Binder substitutions against a non-canonical purine NTP pyrophosphatase

The target is the non-canonical purine NTP pyrophosphatase of a Candidatus Saccharibacteria bacterium.

Target sequence: MKFVYVTGNEHKAKLFNDMVGLKIEHEKADVEEIQSLDLAEIIEHKAKSAYKKLNKPVIVEDTKLVFNELGKLPGPLIKWFLESIGVEGLCKLLDGRDKSAVAGAAIACFDGENLEIFEKELSGKLSDKPRGKSGFGWNVVFIPTGSDRTLGEMNQAEFKKYYLQIKPFKELRRYLDSQEA

Starting minibinder: MSAEEKLEAIAAELRERGYDLLARVFERFAENARRNGSRPWSDELARRLFRALARVVGLKPPFER

Folding the sequences together gives this model.
Amino acid sequence: MKFVYVTGNEHKAKLFNDMVGLKIEHEKADVEEIQSLDLAEIIEHKAKSAYKKLNKPVIVEDTKLVFNELGKLPGPLIKWFLESIGVEGLCKLLDGRDKSAVAGAAIACFDGENLEIFEKELSGKLSDKPRGKSGFGWNVVFIPTGSDRTLGEMNQAEFKKYYLQIKPFKELRRYLDSQEA
Amino acid sequence: MSAEEKLEAIAAELRERGYDLLARVFERFAENARRNGSRPWSDELARRLFRALARVVGLKPPFER
Repeated sequence: MKFVYVTGNEHKAKLFNDMVGLKIEHEKADVEEIQSLDLAEIIEHKAKSAYKKLNKPVIVEDTKLVFNELGKLPGPLIKWFLESIGVEGLCKLLDGRDKSAVAGAAIACFDGENLEIFEKELSGKLSDKPRGKSGFGWNVVFIPTGSDRTLGEMNQAEFKKYYLQIKPFKELRRYLDSQEA
Repeated sequence: MSAEEKLEAIAAELRERGYDLLARVFERFAENARRNGSRPWSDELARRLFRALARVVGLKPPFER
């Protein structure tokens, strides 16, 4: 069974394969997306939509960033926050307030019959201002528990250490290996 | 009230209370709802967003009955 990773972004596809330790093909699909505060609901819909568009087994991914001061927000709606107020706005949003946060991701595999969803999250906090290299969304503002650096300030090895704690690549790899057997 | 109208009401309340950055986010949600309809922005989602903010920032329910 051959899964494809659904993305049109070559850098995302390369990062995905580096993290999962495989060489999985990627394909762009214009999938129907829903808005929700529940990442599992989003990823299930995304997986089924991608399967319908591509007519082959798919792997889909989506992320969240929760500010504990704002309850469940931004949660999976973090993209809208970034587009509306930027990384500087994210930091300002929590000025003088509790900066604790949770980063997480869901990855789903759907082969037309079986849906498997893997979720992971890691606690941390927002920095007072963006630090490190910009280029990927909120990496410059999130400080994972166990570090005093934003993801954007990390070298490659340190970044991978925390990225694997935020996203369920190990669980995904284990599942994909079981489908070979 | 439509999901767009609920999102606009939330944004207006946020601005009145001085939460300008959050208001900008919710104005963006409302704009998208106007263009794309209820599919991405359901009434249920608008209520969940309101409830999430009400507990955190003390919003009054501008559209609740």

All structures and changes in binding described here are computed, and none is measured.

The first step makes V56T in the starting design, which serves as the template until a variant improves on it. Predicted affinity is essentially unchanged. Val56, in the binder's third helix, rests against the target's Glu69 and Leu70, and the similarly shaped threonine keeps both contacts despite its hydroxyl.

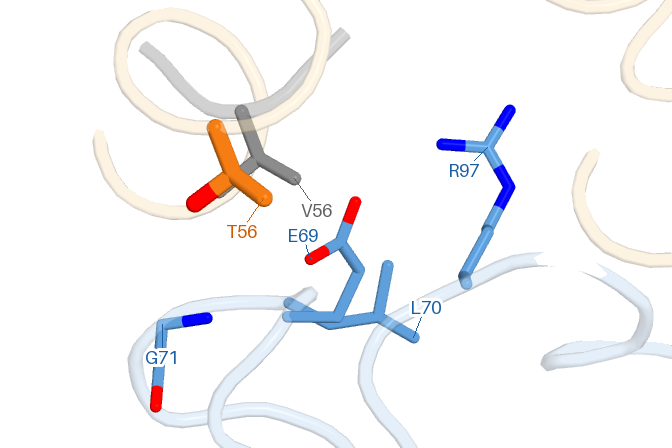
V56T beside target Glu69 and Leu70, with the old side chain in gray, the new one in orange and target residues in blue. Throughout, dashed lines are the polar contacts of just the one model drawn; a bond that most other predictions lack is treated as absent in the text.

With L49K, the binder is predicted to bind far more weakly. Leu49, also in helix 3, lies against the target's Leu37, whereas the lysine variant cannot be placed reliably on the target. A charge probably suits this hydrophobic spot poorly.

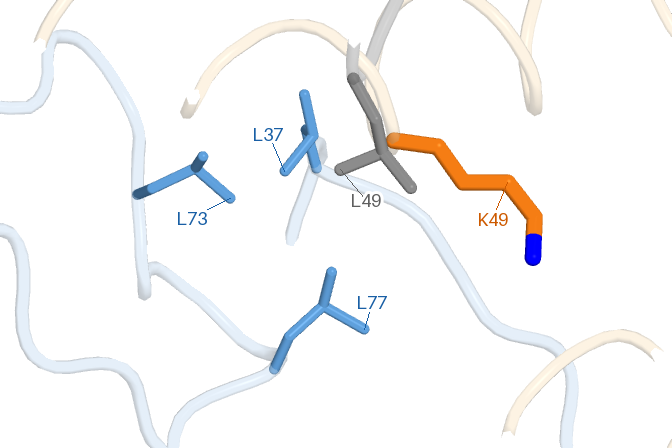
L49K, overlaid on the earlier design's pose, near target Leu37, Leu73 and Leu77.

Combining F29Y, R39P and P40I has a strongly negative predicted effect. In binder helix 2, Tyr29 keeps the phenylalanine's contacts with target Leu77 and Trp80. In the following loop, Ile40 reaches further onto target Gln35 than proline does, but Pro39 gives up the arginine's salt bridge to target Glu32. That loss is a plausible cause, though it is not tested separately.

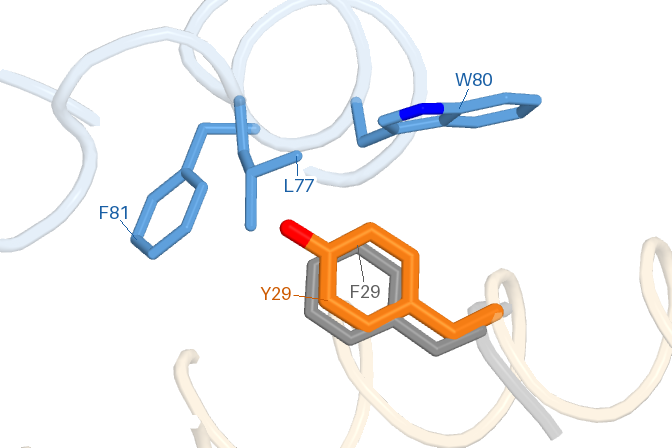
F29Y with target Leu77, Trp80 and Phe81.

F29L alone comes out about level in the prediction. The smaller side chain still meets target Trp80 but loses Leu77, which the binder's Leu49 now touches instead. This compensation may be why the aromatic ring is dispensable.

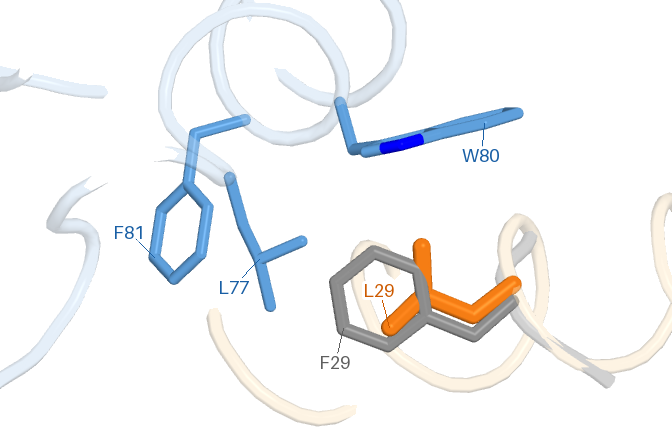
F29L with target Leu77, Trp80 and Phe81.

The next step is V25E, and predicted affinity decreases sharply. Val25 of binder helix 2 sits against the target's Phe81, Ser84 and Ile85. With glutamate there, no dependable bound arrangement emerges, likely because burying a carboxylate in this largely nonpolar patch is costly.

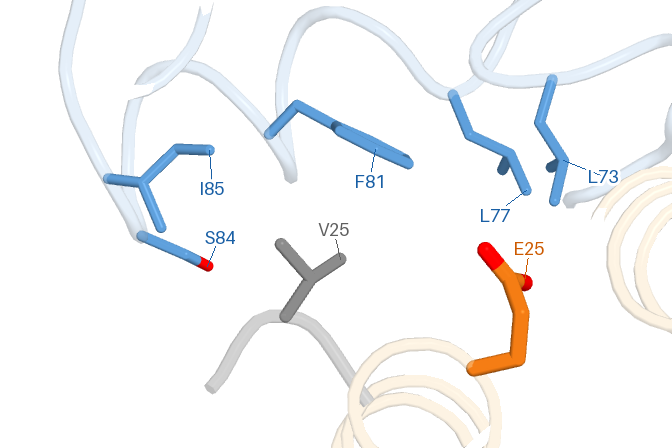
V25E, superimposed on the earlier design's pose, near target Phe81, Ser84 and Ile85.

L21V, L45E and L49I together come out far behind in the prediction. In binder helix 2, Val21 retains target Ile85 and Leu93 but falls short of Lys92. In helix 3, Glu45 hydrogen-bonds to the backbone of target Gln35 while losing the leucine's contact with Ser36, and Ile49 adds target Leu77 to Leu37. The binder's Arg28 and Trp41 also come away from target Trp80, so the disturbance is widespread and has no single clear source.

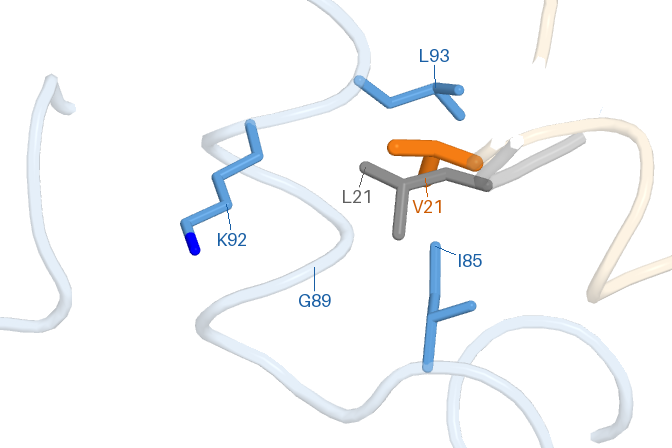
L21V with target Ile85, Lys92 and Leu93.

For L21Y, R24Q and L53Y, the predicted effect is again strongly negative. Tyr21 keeps the leucine's partners and adds target Gly89, and Gln24, in the same helix, preserves the arginine's hydrogen bond to the backbone of target Ser84. In helix 3, Tyr53 only grazes target Leu73, which Leu53 contacts well. The bulky tyrosines may fit poorly, but the contacts do not settle this.

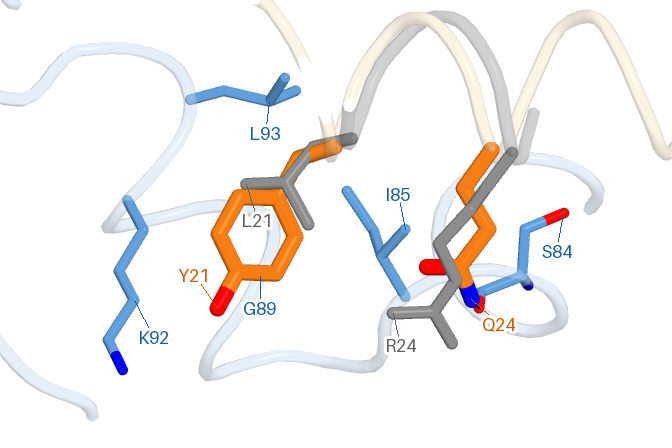
L21Y and R24Q with target Ser84, Ile85, Gly89, Lys92 and Leu93.

A step with L21I, N32Q and V56T leaves predicted affinity about where it is. Ile21 touches the same target residues as leucine, Gln32 in helix 2 stays on target Trp80, and Thr56 keeps target Leu70 while exchanging Glu69 for Gly71. The binder's Arg28 trades its salt bridge with target Glu83 for a hydrogen bond to the Ser84 backbone. Gains and losses may cancel.

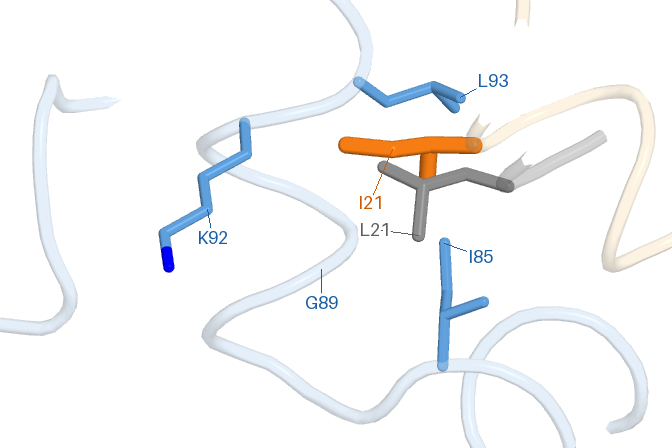
L21I with target Ile85, Lys92 and Leu93.

R24I, R28K and R39K are jointly neutral in the prediction. Ile24 replaces the hydrogen bond to target Ser84 with side-chain packing, and Lys28 stays on target Trp80 without bridging to Glu83. Lys39 maintains the salt bridge to target Glu32. The polar bonds at binder positions 24 and 28 thus appear optional.

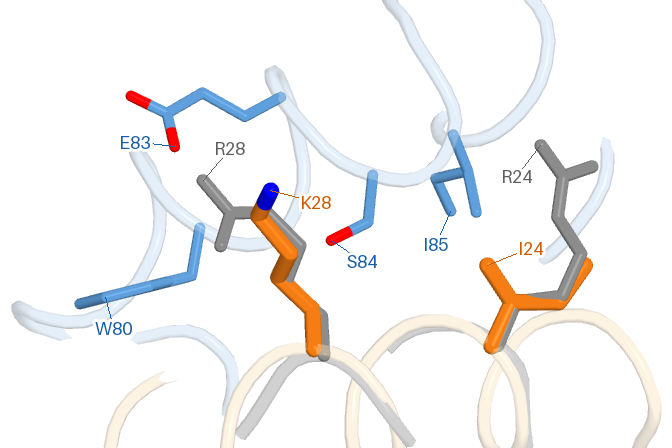
R28K and R24I with target Trp80, Glu83, Ser84 and Ile85.

The variant carrying L21V, L22F and V25I is predicted to bind much more weakly. Val21 now touches only target Ile85, Phe22 keeps target Leu93 but swaps the leucine's Phe81 contact for Leu70, and Ile25 retains only target Phe81. Reshaping three neighboring side chains of helix 2 seems to spoil a close hydrophobic fit, even without introducing anything polar.

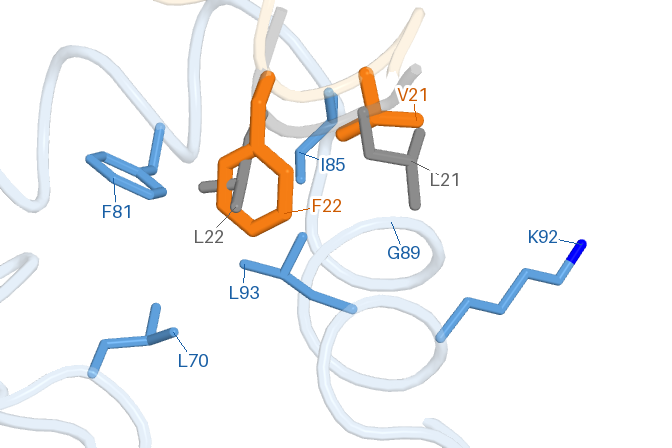
L21V and L22F with target Leu70, Phe81, Ile85 and Leu93.

On its own, R24I has no appreciable predicted effect. Isoleucine cannot make the arginine's hydrogen bond to the target's Ser84 backbone, but it lies against Ser84 and Ile85, apparently an even exchange.

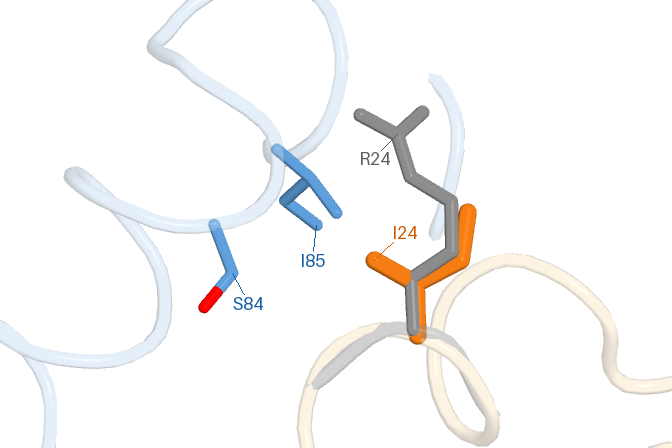
R24I with target Ser84 and Ile85.

Predicted affinity decreases with V25I. The isoleucine still meets target Phe81, Ser84 and Ile85, but the binder's Leu21 and Arg24 lose Ile85, and its Arg28 loses Trp80. Although binder Phe29 and Pro40 gain contacts, the extra carbon may prop part of helix 2 away from the target.

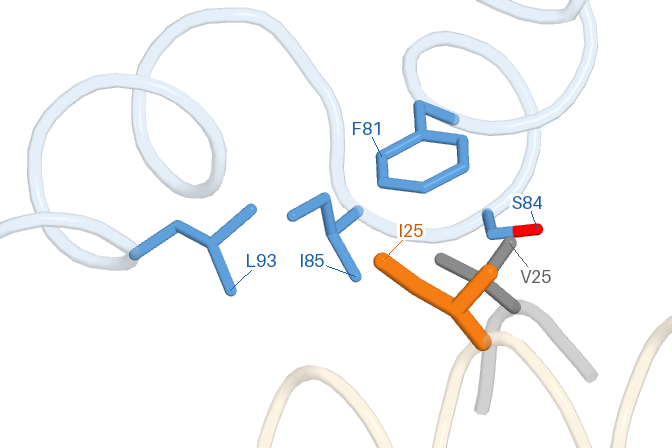
V25I with target Phe81, Ser84 and Ile85.

For P40V, the predicted effect is positive. Pro40 in the binder's loop only brushes target Gln35, whereas valine contacts target Glu32 and forms a backbone-to-backbone hydrogen bond with Gln35. Removing the proline ring frees an amide NH and relaxes the backbone, which may let the two loops settle together. The earlier Ile40 came with two other substitutions, including the loss of Arg39, so it is not a like-for-like comparison. The P40V variant becomes the template.

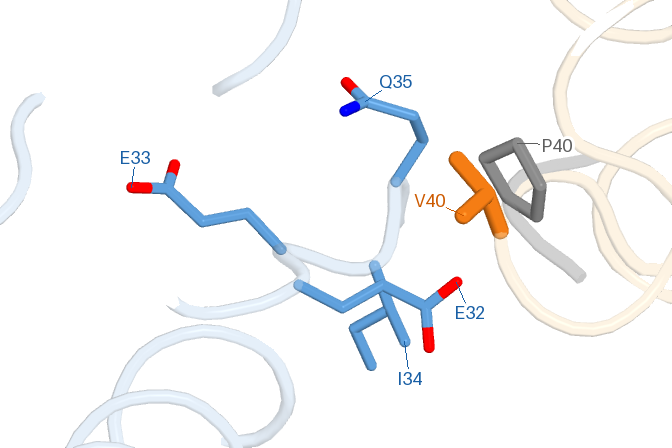
P40V with target Glu32, Glu33, Ile34 and Gln35.

R28K on this template is predicted to bind about as tightly. Here the binder's Arg28 makes only glancing contact with target Trp80, Glu83 and Ser84, so there is probably little to lose. Lysine lies against Trp80 without evident benefit.

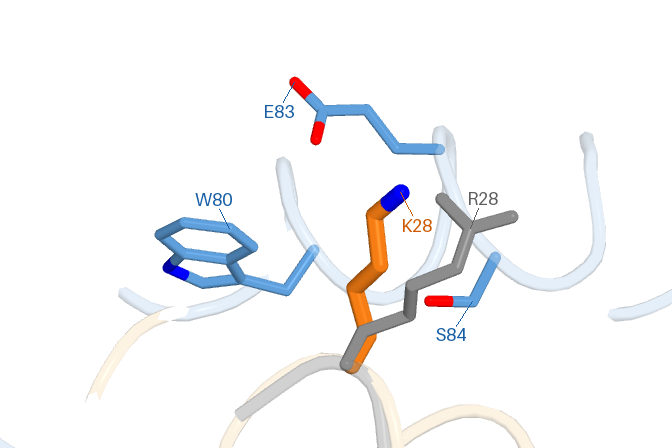
R28K with target Trp80, Glu83 and Ser84.

L21I by itself comes out behind in the prediction. Its target partners remain Ile85, Lys92 and Leu93, but binder Val40 loses the backbone bond to target Gln35, Arg24 loses its bond to target Ser84, and Phe29 shifts from target Leu77 to Phe81. Branching closer to the backbone may nudge the whole binder. The same substitution was part of a neutral combination earlier, so its cost may depend on context.

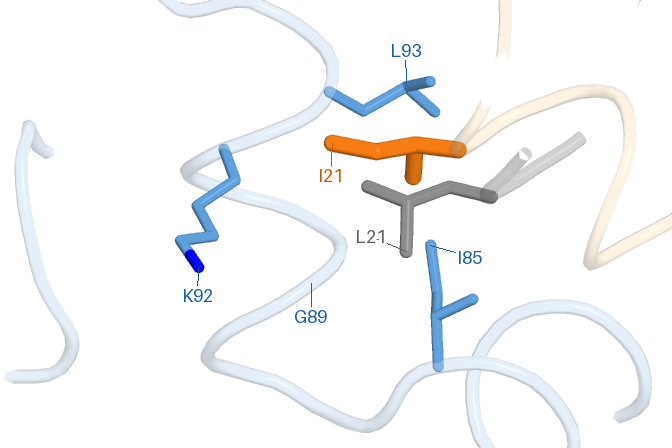
L21I with target Ile85, Lys92 and Leu93.

With R24I, R48F and A52T, predicted affinity decreases. Ile24 again trades a hydrogen bond for packing at target Ser84. In helix 3, Phe48 keeps the arginine's contact with target Leu37 and touches Lys72, removing a close pair of positive charges, while Thr52 stays on target Leu73 as alanine does. These changes look harmless or helpful, and the contacts leave the decline unexplained.

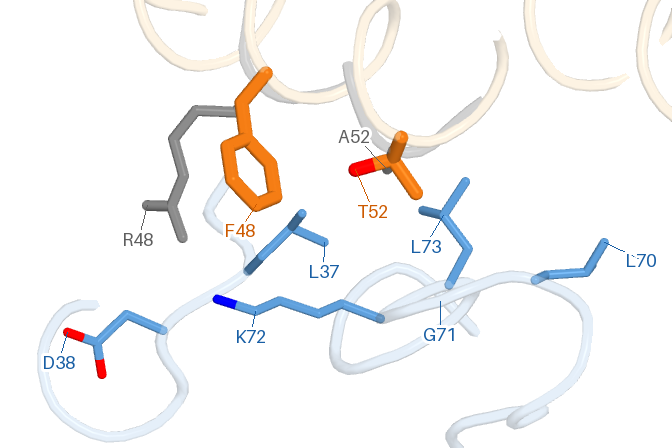
R48F and A52T with target Leu37, Lys72 and Leu73.

The combination of N32Q, A52T and V56T is predicted to bind more tightly, and it becomes the template. Gln32 remains on target Trp80 and Thr52 on target Leu73. Thr56 touches target Glu69 and Leu70, where valine in the P40V design reaches only Leu70, and binder Phe29 gains target Phe81. The longer glutamine and the threonine replacing alanine may fill the interface better. Each substitution has also appeared in a neutral or unfavorable variant, so none can be credited individually.

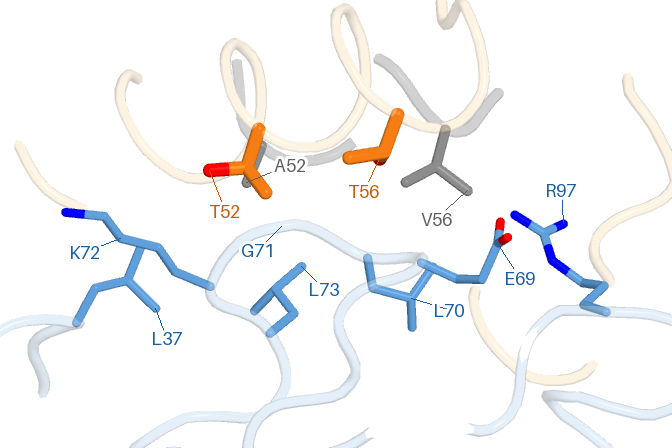
V56T and A52T with target Glu69, Leu70 and Leu73.

This is the best design overall, carrying N32Q, P40V, A52T and V56T. It comes out far ahead of the starting design in the prediction, and its interface is modelled with confidence.

Final sequence: MSAEEKLEAIAAELRERGYDLLARVFERFAEQARRNGSRVWSDELARRLFRTLARTVGLKPPFER

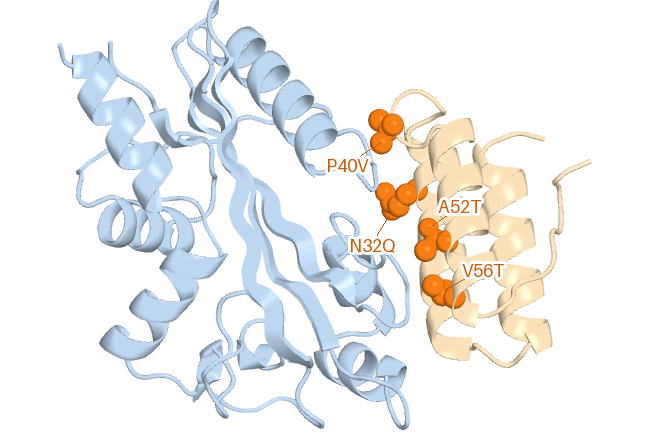
The final complex, with the target in pale blue, the binder in pale orange and the side chains that differ from the start as orange spheres.

Against this target, the predictions favor a closely fitted hydrophobic face. In binder helix 2, Leu21, Leu22 and Val25 cover the target's Phe81, Ile85 and Leu93, with leucine preferred over isoleucine at 21 and valine over isoleucine at 25. Position 29 accepts phenylalanine or leucine against target Trp80, while positions 24 and 28 tolerate isoleucine and lysine, respectively. In the binder's loop, the favored arrangement has arginine or lysine at 39 facing target Glu32, valine at 40 pairing its backbone with target Gln35, and Trp41 against target Gln35 and Trp80. In helix 3, leucines at 45, 49 and 53 cover target Gln35 to Leu37, Leu73 and Leu77, and threonines at 52 and 56 do well together with Gln32. The clearest things to avoid, by these predictions, are glutamate at 25 and lysine at 49, followed by changes in size or branching at 21 and 25.